Designing a minibinder against a cyanobacterial WD-repeat protein

Our target is a WD-repeat protein from Cyanobacteriota, possibly just one domain of it: MIDLYSSDETDHPHSLSLKRLDRAISMSQGQFCLILACCNSVSMRSQLVKQLAINLSGEIYQLSLQPSVKTLYTTVQQTLQNKQPNALMILGLESVISIEQLLTATNFVRDDFRKDFAFPVILWVNDEIMQKLVRLAPDFKNWAASTIRFQMINEPVKTPDLAYQLI

We start from this 88-residue minibinder: MDEEKEWTEKDYKMLDKIFNKNPSLETLRKMMDKLEIQMAVYYSLYMKAKKSEDGSPEEMAEIIKKLKRTKRYYKKFAKRYRELKKKQ

Every structure and every effect on binding that follows comes from computer prediction, and none has been measured.

The starting binder is our reference, and the first design makes the substitutions R29->M, I37->K and Y81->L. Binder R29 lies against target Q78 and Q81, I37 against K70 and T71, and Y81 against Q77. With these included, the binder is predicted to track the reference closely. M29 settles on target Q77 and Q78, K37 keeps its old neighbours, and L81 only grazes Q77. These positions seem to allow some variety, though gains and losses could cancel.

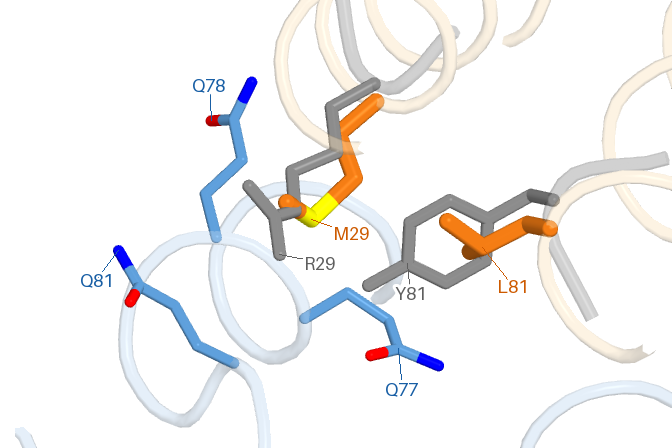
R29->M and Y81->L beside target Q77, Q78 and Q81, with old side chains gray, new ones orange and target residues blue. The close-ups each come from a single predicted structure, whose polar contacts are dashed; a bond that most other predictions lack is treated as absent in the text.

Next come E36->F, I37->S and V41->S, all in the binder's second helix. E36 hydrogen bonds to target T74 and touches T71, A105 and V109, while I37 meets K70 and T71, and V41 brushes Q101. We flag this design as probably far looser than the reference. It has no reliable placement on the target. Phenylalanine cannot make glutamate's hydrogen bonds, and the serines remove nonpolar surface, so either could contribute.

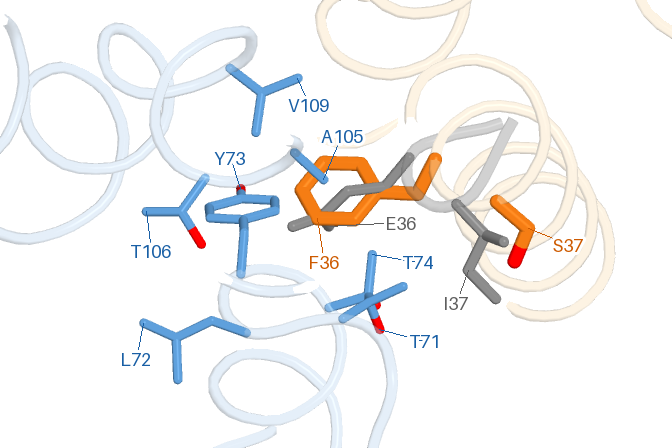
E36->F and I37->S, with target T71, Y73, T74, A105 and V109.

Now take E4->N, in a binder loop that has no lasting contact with the target. No effect on affinity is expected. The asparagine just skims target K70 and Q101, presumably too lightly to matter.

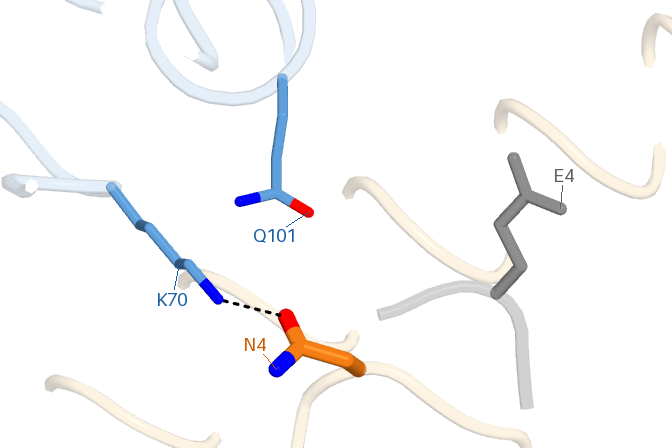
E4->N near target K70 and Q101, with the old binder laid onto the new pose.

We turn to A40->R, K71->L and A78->I. Binder A40 nestles among target Q101, T104 and A105, while K71 and A78, in the third helix, lightly touch F108 and D112 respectively. The model says this combination greatly weakens the interface, and it cannot place the binder with confidence. Arginine may be too large for the space alanine occupies, but the other substitutions are suspects too.

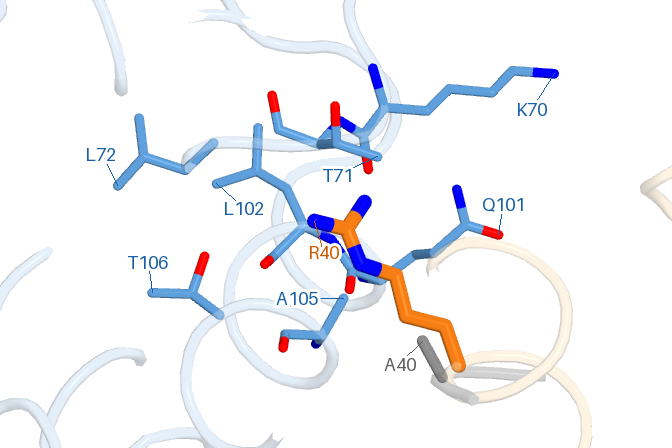
A40->R near target Q101, L102 and A105, with the variant laid onto the earlier design's pose.

Consider I37->V, Y43->K and L67->F. Binder I37 sits on target K70 and T71, Y43 on T104 and F108, and L67 on F108. Carrying these, the binder should keep pace with the reference in predicted affinity. V37 retains only K70, and binder D33 loses its hydrogen bond to T74, but K43 and F67 keep their partners. Lysine's hydrocarbon stem can plausibly stand in for part of a ring.

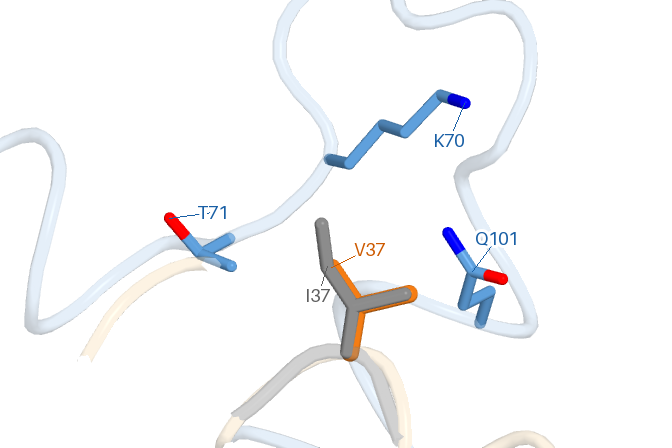
I37->V, with target K70, T71 and Q101.

Here we have M32->L, D33->F and R82->M. Binder M32 skirts target Y73, T74 and Q77, and D33 hydrogen bonds to T71 and T74. R82 forms salt bridges with D112 and D116, close to the like charge of K115. This one is predicted to bind much more loosely than the reference. L32 stays marginal, F33 rests on T71 without hydrogen bonding, and M82 reaches the aspartates with no charge to offer. The lost polar pairings are a likely cause, though we cannot divide the blame.

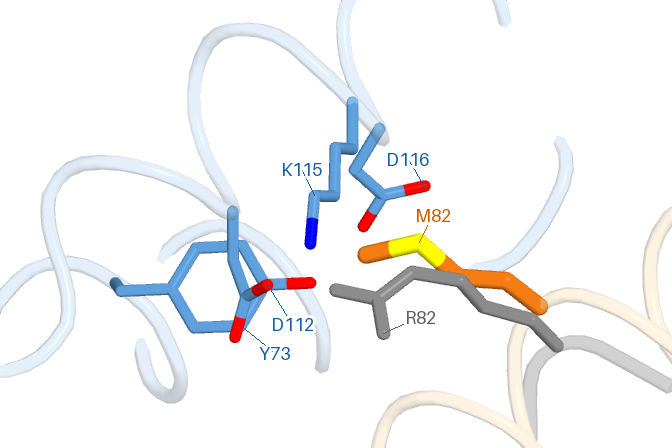
R82->M, with target Y73, D112, K115 and D116.

F77->Y changes a third-helix residue of the binder that makes no consistent contact with the target. The predicted effect on affinity is negligible. Tyrosine stays clear as well, so its hydroxyl apparently finds no partner on the target.

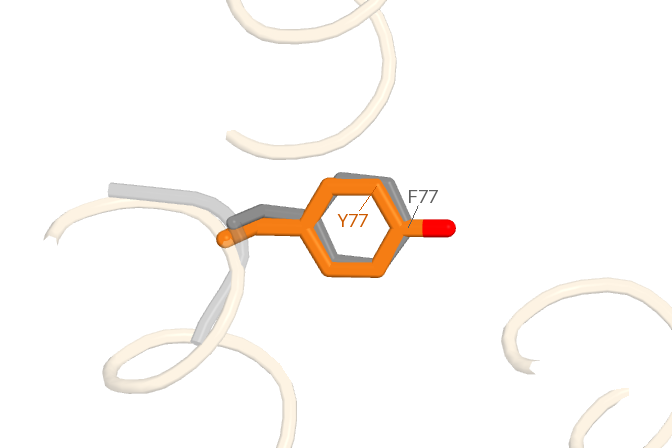
F77->Y, with no target residue close enough to draw.

Staying on that helix, we try Y74->H, Y81->H and R82->K. Binder Y74 touches target V109 and hydrogen bonds to D112, Y81 leans on Q77, and R82 bridges D112 and D116. In the model, the interface weakens sharply. H81 still meets Q77, but H74 keeps only V109, K82 pairs only with D116, and several second-helix contacts disappear. Both substitutions beside D112 let go of it, which suggests that tyrosine's reach and arginine's broad charged tip matter here.

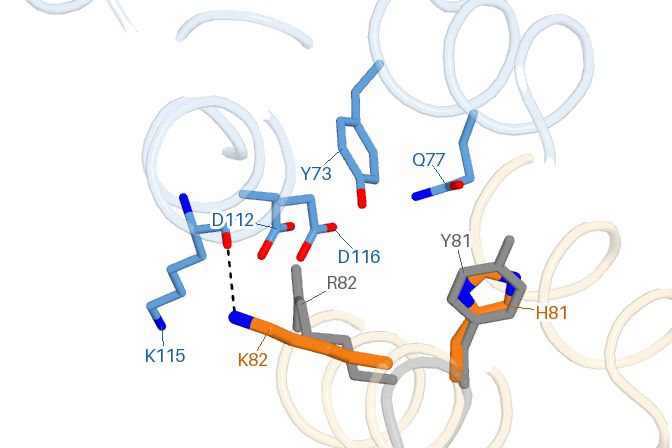
R82->K and Y81->H, with target Y73, Q77, D112, K115 and D116.

Back near the binder's N terminus, E3->A replaces a loop residue with no regular target partner. With alanine there, we expect binding to match the reference. A3 also stays off the target, which probably explains it, and a new hydrogen bond from binder E36 to the backbone of target L72 brings no evident gain.

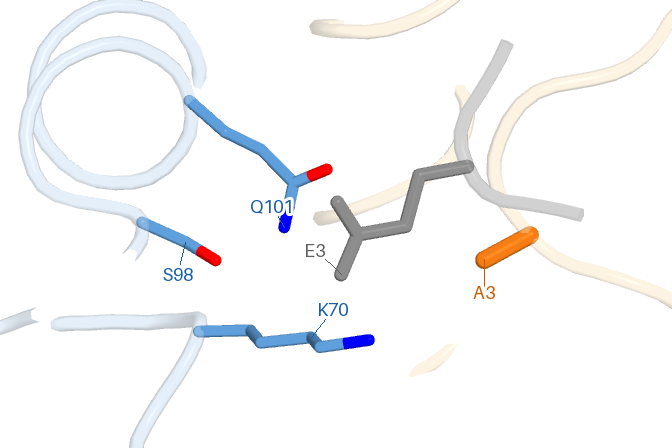
E3->A, with target K70, S98 and Q101.

K85->E reverses a charge on the binder, where lysine hydrogen bonds to the backbone of target Q81 and touches N82. We mark it as probably indistinguishable from the reference. Glutamate keeps the N82 contact and gives up the hydrogen bond. At this edge of the site, that bond may be worth little, since water can replace it.

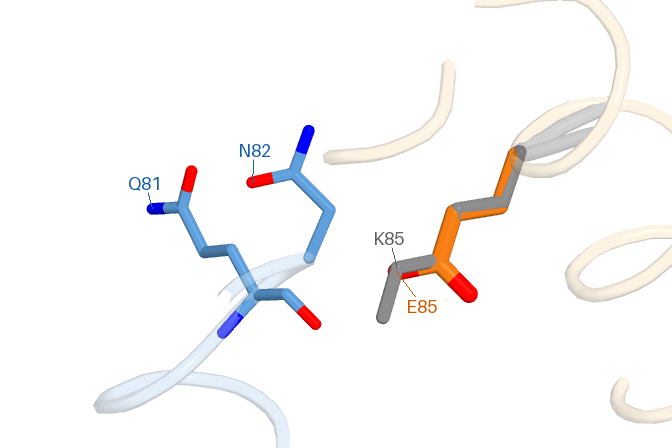
K85->E beside target Q81 and N82.

Then we have V41->Y, R82->N and K85->N. Binder V41 is at the fringe of target Q101, R82 holds D112 and D116, and K85 meets Q81 and N82. The computed effect on affinity is strongly detrimental. The binder shifts: Y41 has no settled contact, binder N82 hydrogen bonds to target Q77, and N85 to Q81. These bonds apparently cannot replace the salt bridges. Since position 85 has already tolerated a change, and R82 keeps turning up in weakened designs, losing the arginine is my leading explanation.

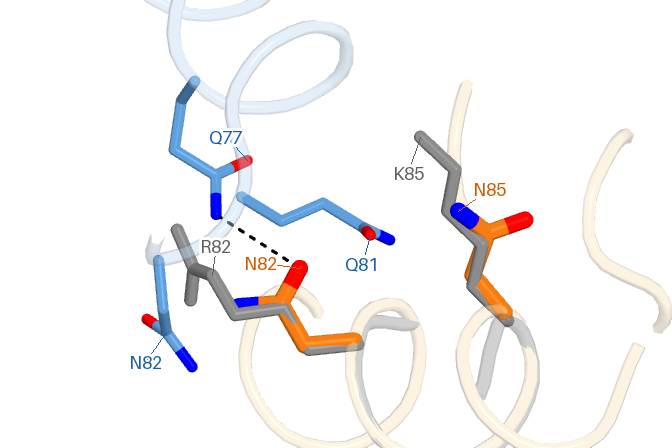
R82->N and K85->N near target Q77, Q81 and N82, with the old binder laid onto the new pose.

Now for R29->Y, L67->Y and K71->L. Binder R29 runs along target Q78 and Q81, L67 rests on F108, and K71 just reaches that same ring. The model predicts a much weaker interface, with no dependable bound arrangement, so there are no new contacts to explain it. K71->L was also in an earlier design that could not be placed, but it has not been tested alone.

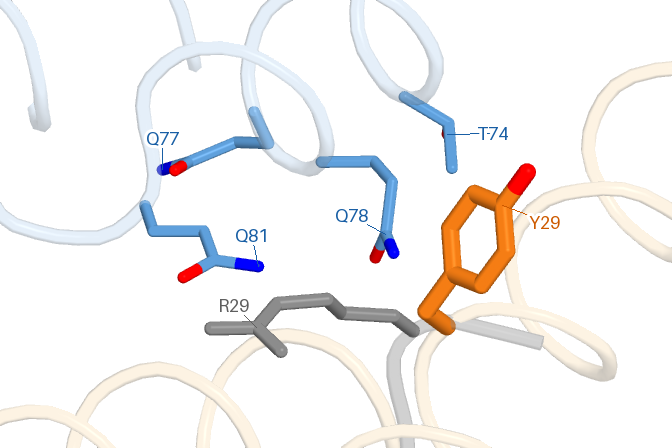
R29->Y, with target T74, Q77, Q78 and Q81.

D33->E lengthens a binder side chain that touches and hydrogen bonds to target T71 and T74. With this substitution, the binder is predicted to outbind the reference. E33 lies against T74 without the old hydrogen bonds, so the contacts do not explain the gain. Glutamate generally suits a helix better than aspartate, which may help. We carry E33 forward, and this design becomes the reference.

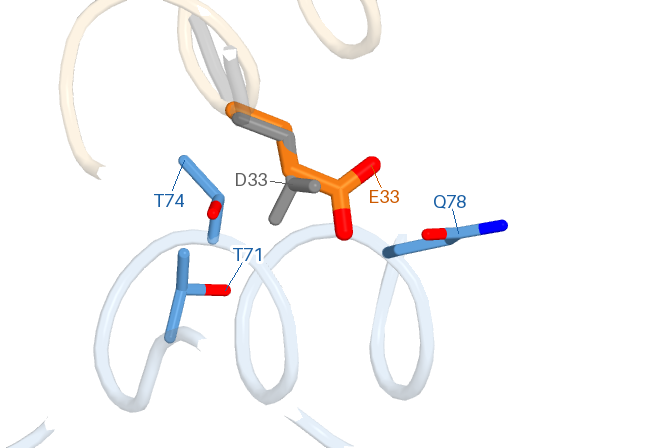
D33->E, with target T71, T74 and Q78.

On that background we try M39->F, where the binder's methionine sits against target F108. The prediction is binding on a par with the reference. Phenylalanine keeps that contact. Binder R29 and E33 gain hydrogen bonds to target Q78 and T71, while E36 loses its bonds to the backbone of Y73 and T74 and its contact with A105. These changes may roughly balance, and the reference stands.

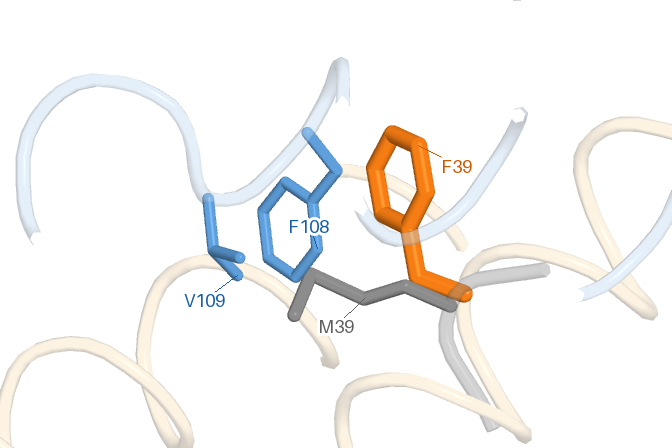
M39->F beside target F108 and V109.

The next design combines R29->L, M39->F and M60->Q. In the reference, binder R29 touches target Q77 and Q81, M39 touches F108, and M60 is away from the interface. The expected effect on affinity is beneficial. L29 fits against T74, Q77 and Q78, and Q60 stays off the target. F39 remains on F108, now joined by binder K71 and Y74, while binder E4 reaches target K70. Leucine covering the nonpolar parts of those polar side chains is a plausible contributor, since M39->F alone changed little, but nothing isolates it. All three substitutions go into the new reference.

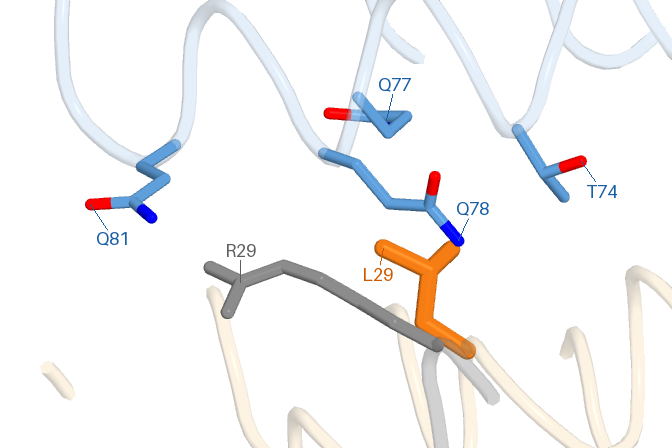
R29->L, with target T74, Q77, Q78 and Q81.

From here we make L29->K, K71->E and Y81->R. Binder L29 covers target T74, Q77 and Q78, K71 lies on F108, and Y81 hydrogen bonds to Q77. The model has this set weakening the interface considerably. K29 retains only Q77, and E71 still touches F108. R81 keeps the Q77 bond and forms a salt bridge with D116, but R82 loses its own bridge to D116, and K85 its bond to Q77. The arginines may compete for that aspartate, and the reduced contact at 29 or the reversed charge at 71 could also cost something.

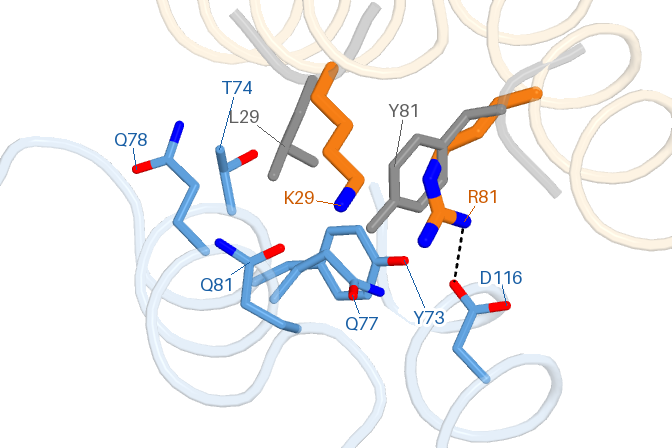
Y81->R and L29->K, with target Y73, T74, Q77, Q78, Q81 and D116.

E4->Q removes the charge from a binder residue that now forms a salt bridge with target K70. With glutamine in place, predicted binding stays close to the reference. Q4 leaves K70 and merely brushes Q101. As with asparagine earlier, the inference is that this loop position contributes little.

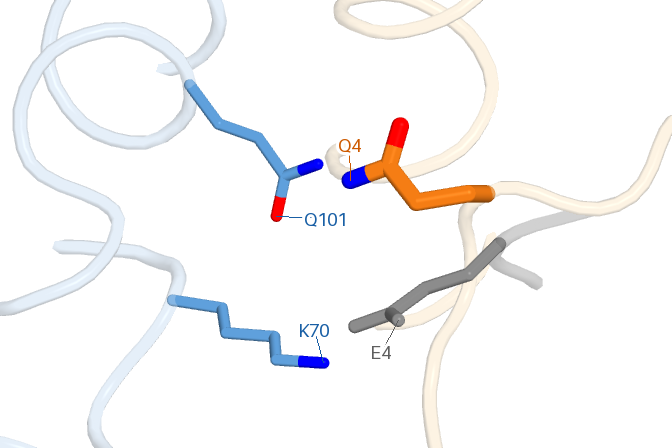
E4->Q, with target K70 and Q101.

L29->V shortens the binder side chain resting on target T74, Q77 and Q78. We flag it as probably no different from the reference in affinity. Valine loses Q77 but keeps T74 and Q78, which appears to be enough. We keep the leucine.

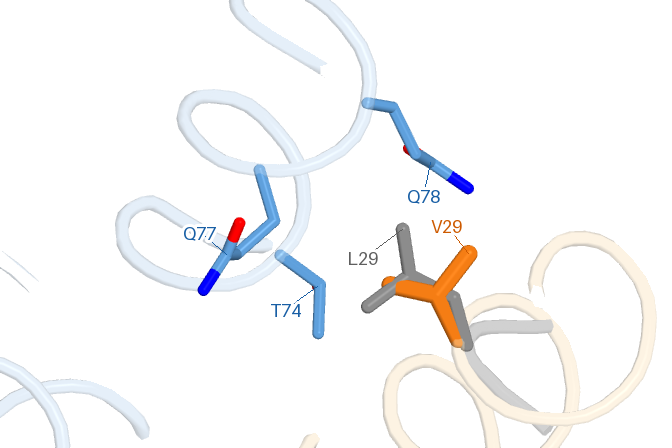
L29->V, with target T74, Q77 and Q78.

The best design overall carries R29->L, D33->E, M39->F and M60->Q. It is predicted to bind better than the start, with a confidently modelled interface: MDEEKEWTEKDYKMLDKIFNKNPSLETLLKMMEKLEIQFAVYYSLYMKAKKSEDGSPEEQAEIIKKLKRTKRYYKKFAKRYRELKKKQ

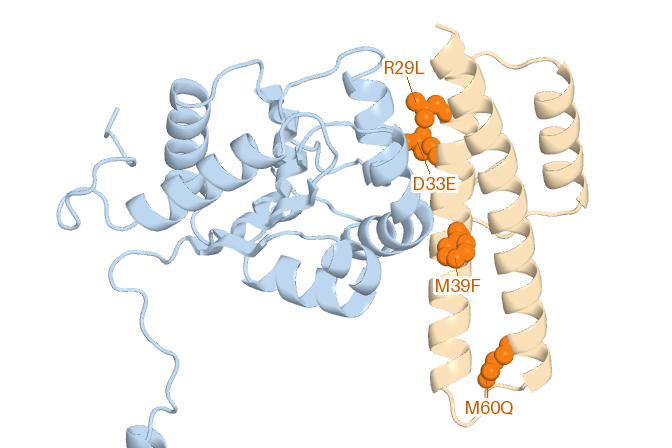
The final complex, with the target pale blue, the binder pale orange and side chains that differ from the start as orange spheres.

So what does this target want? The predictions favor a binder that holds its acidic patch, with R82 pairing with target D112 and D116, and Y74 hydrogen bonding to D112. Every design that replaces R82 fares much worse, even with lysine, although each has other substitutions too. Around target F108, they favor nonpolar surface: methionine or phenylalanine at binder position 39, supported by Y74 and the stem of K71.

Along the second helix, the predictions favor leucine or valine at 29, glutamate over aspartate at 33, E36 to hydrogen bond with target T74, and a small A40 against Q101 and T104. The case for E36 and A40 rests on their contacts and on combined substitutions. Binder positions 3, 4, 77 and 85 look forgiving, and 37 and 43 accept some variety. On the same qualified evidence, avoid bulky replacements at 36 and 40, removing the positive charge at 71, and an arginine at 81 that may compete with R82.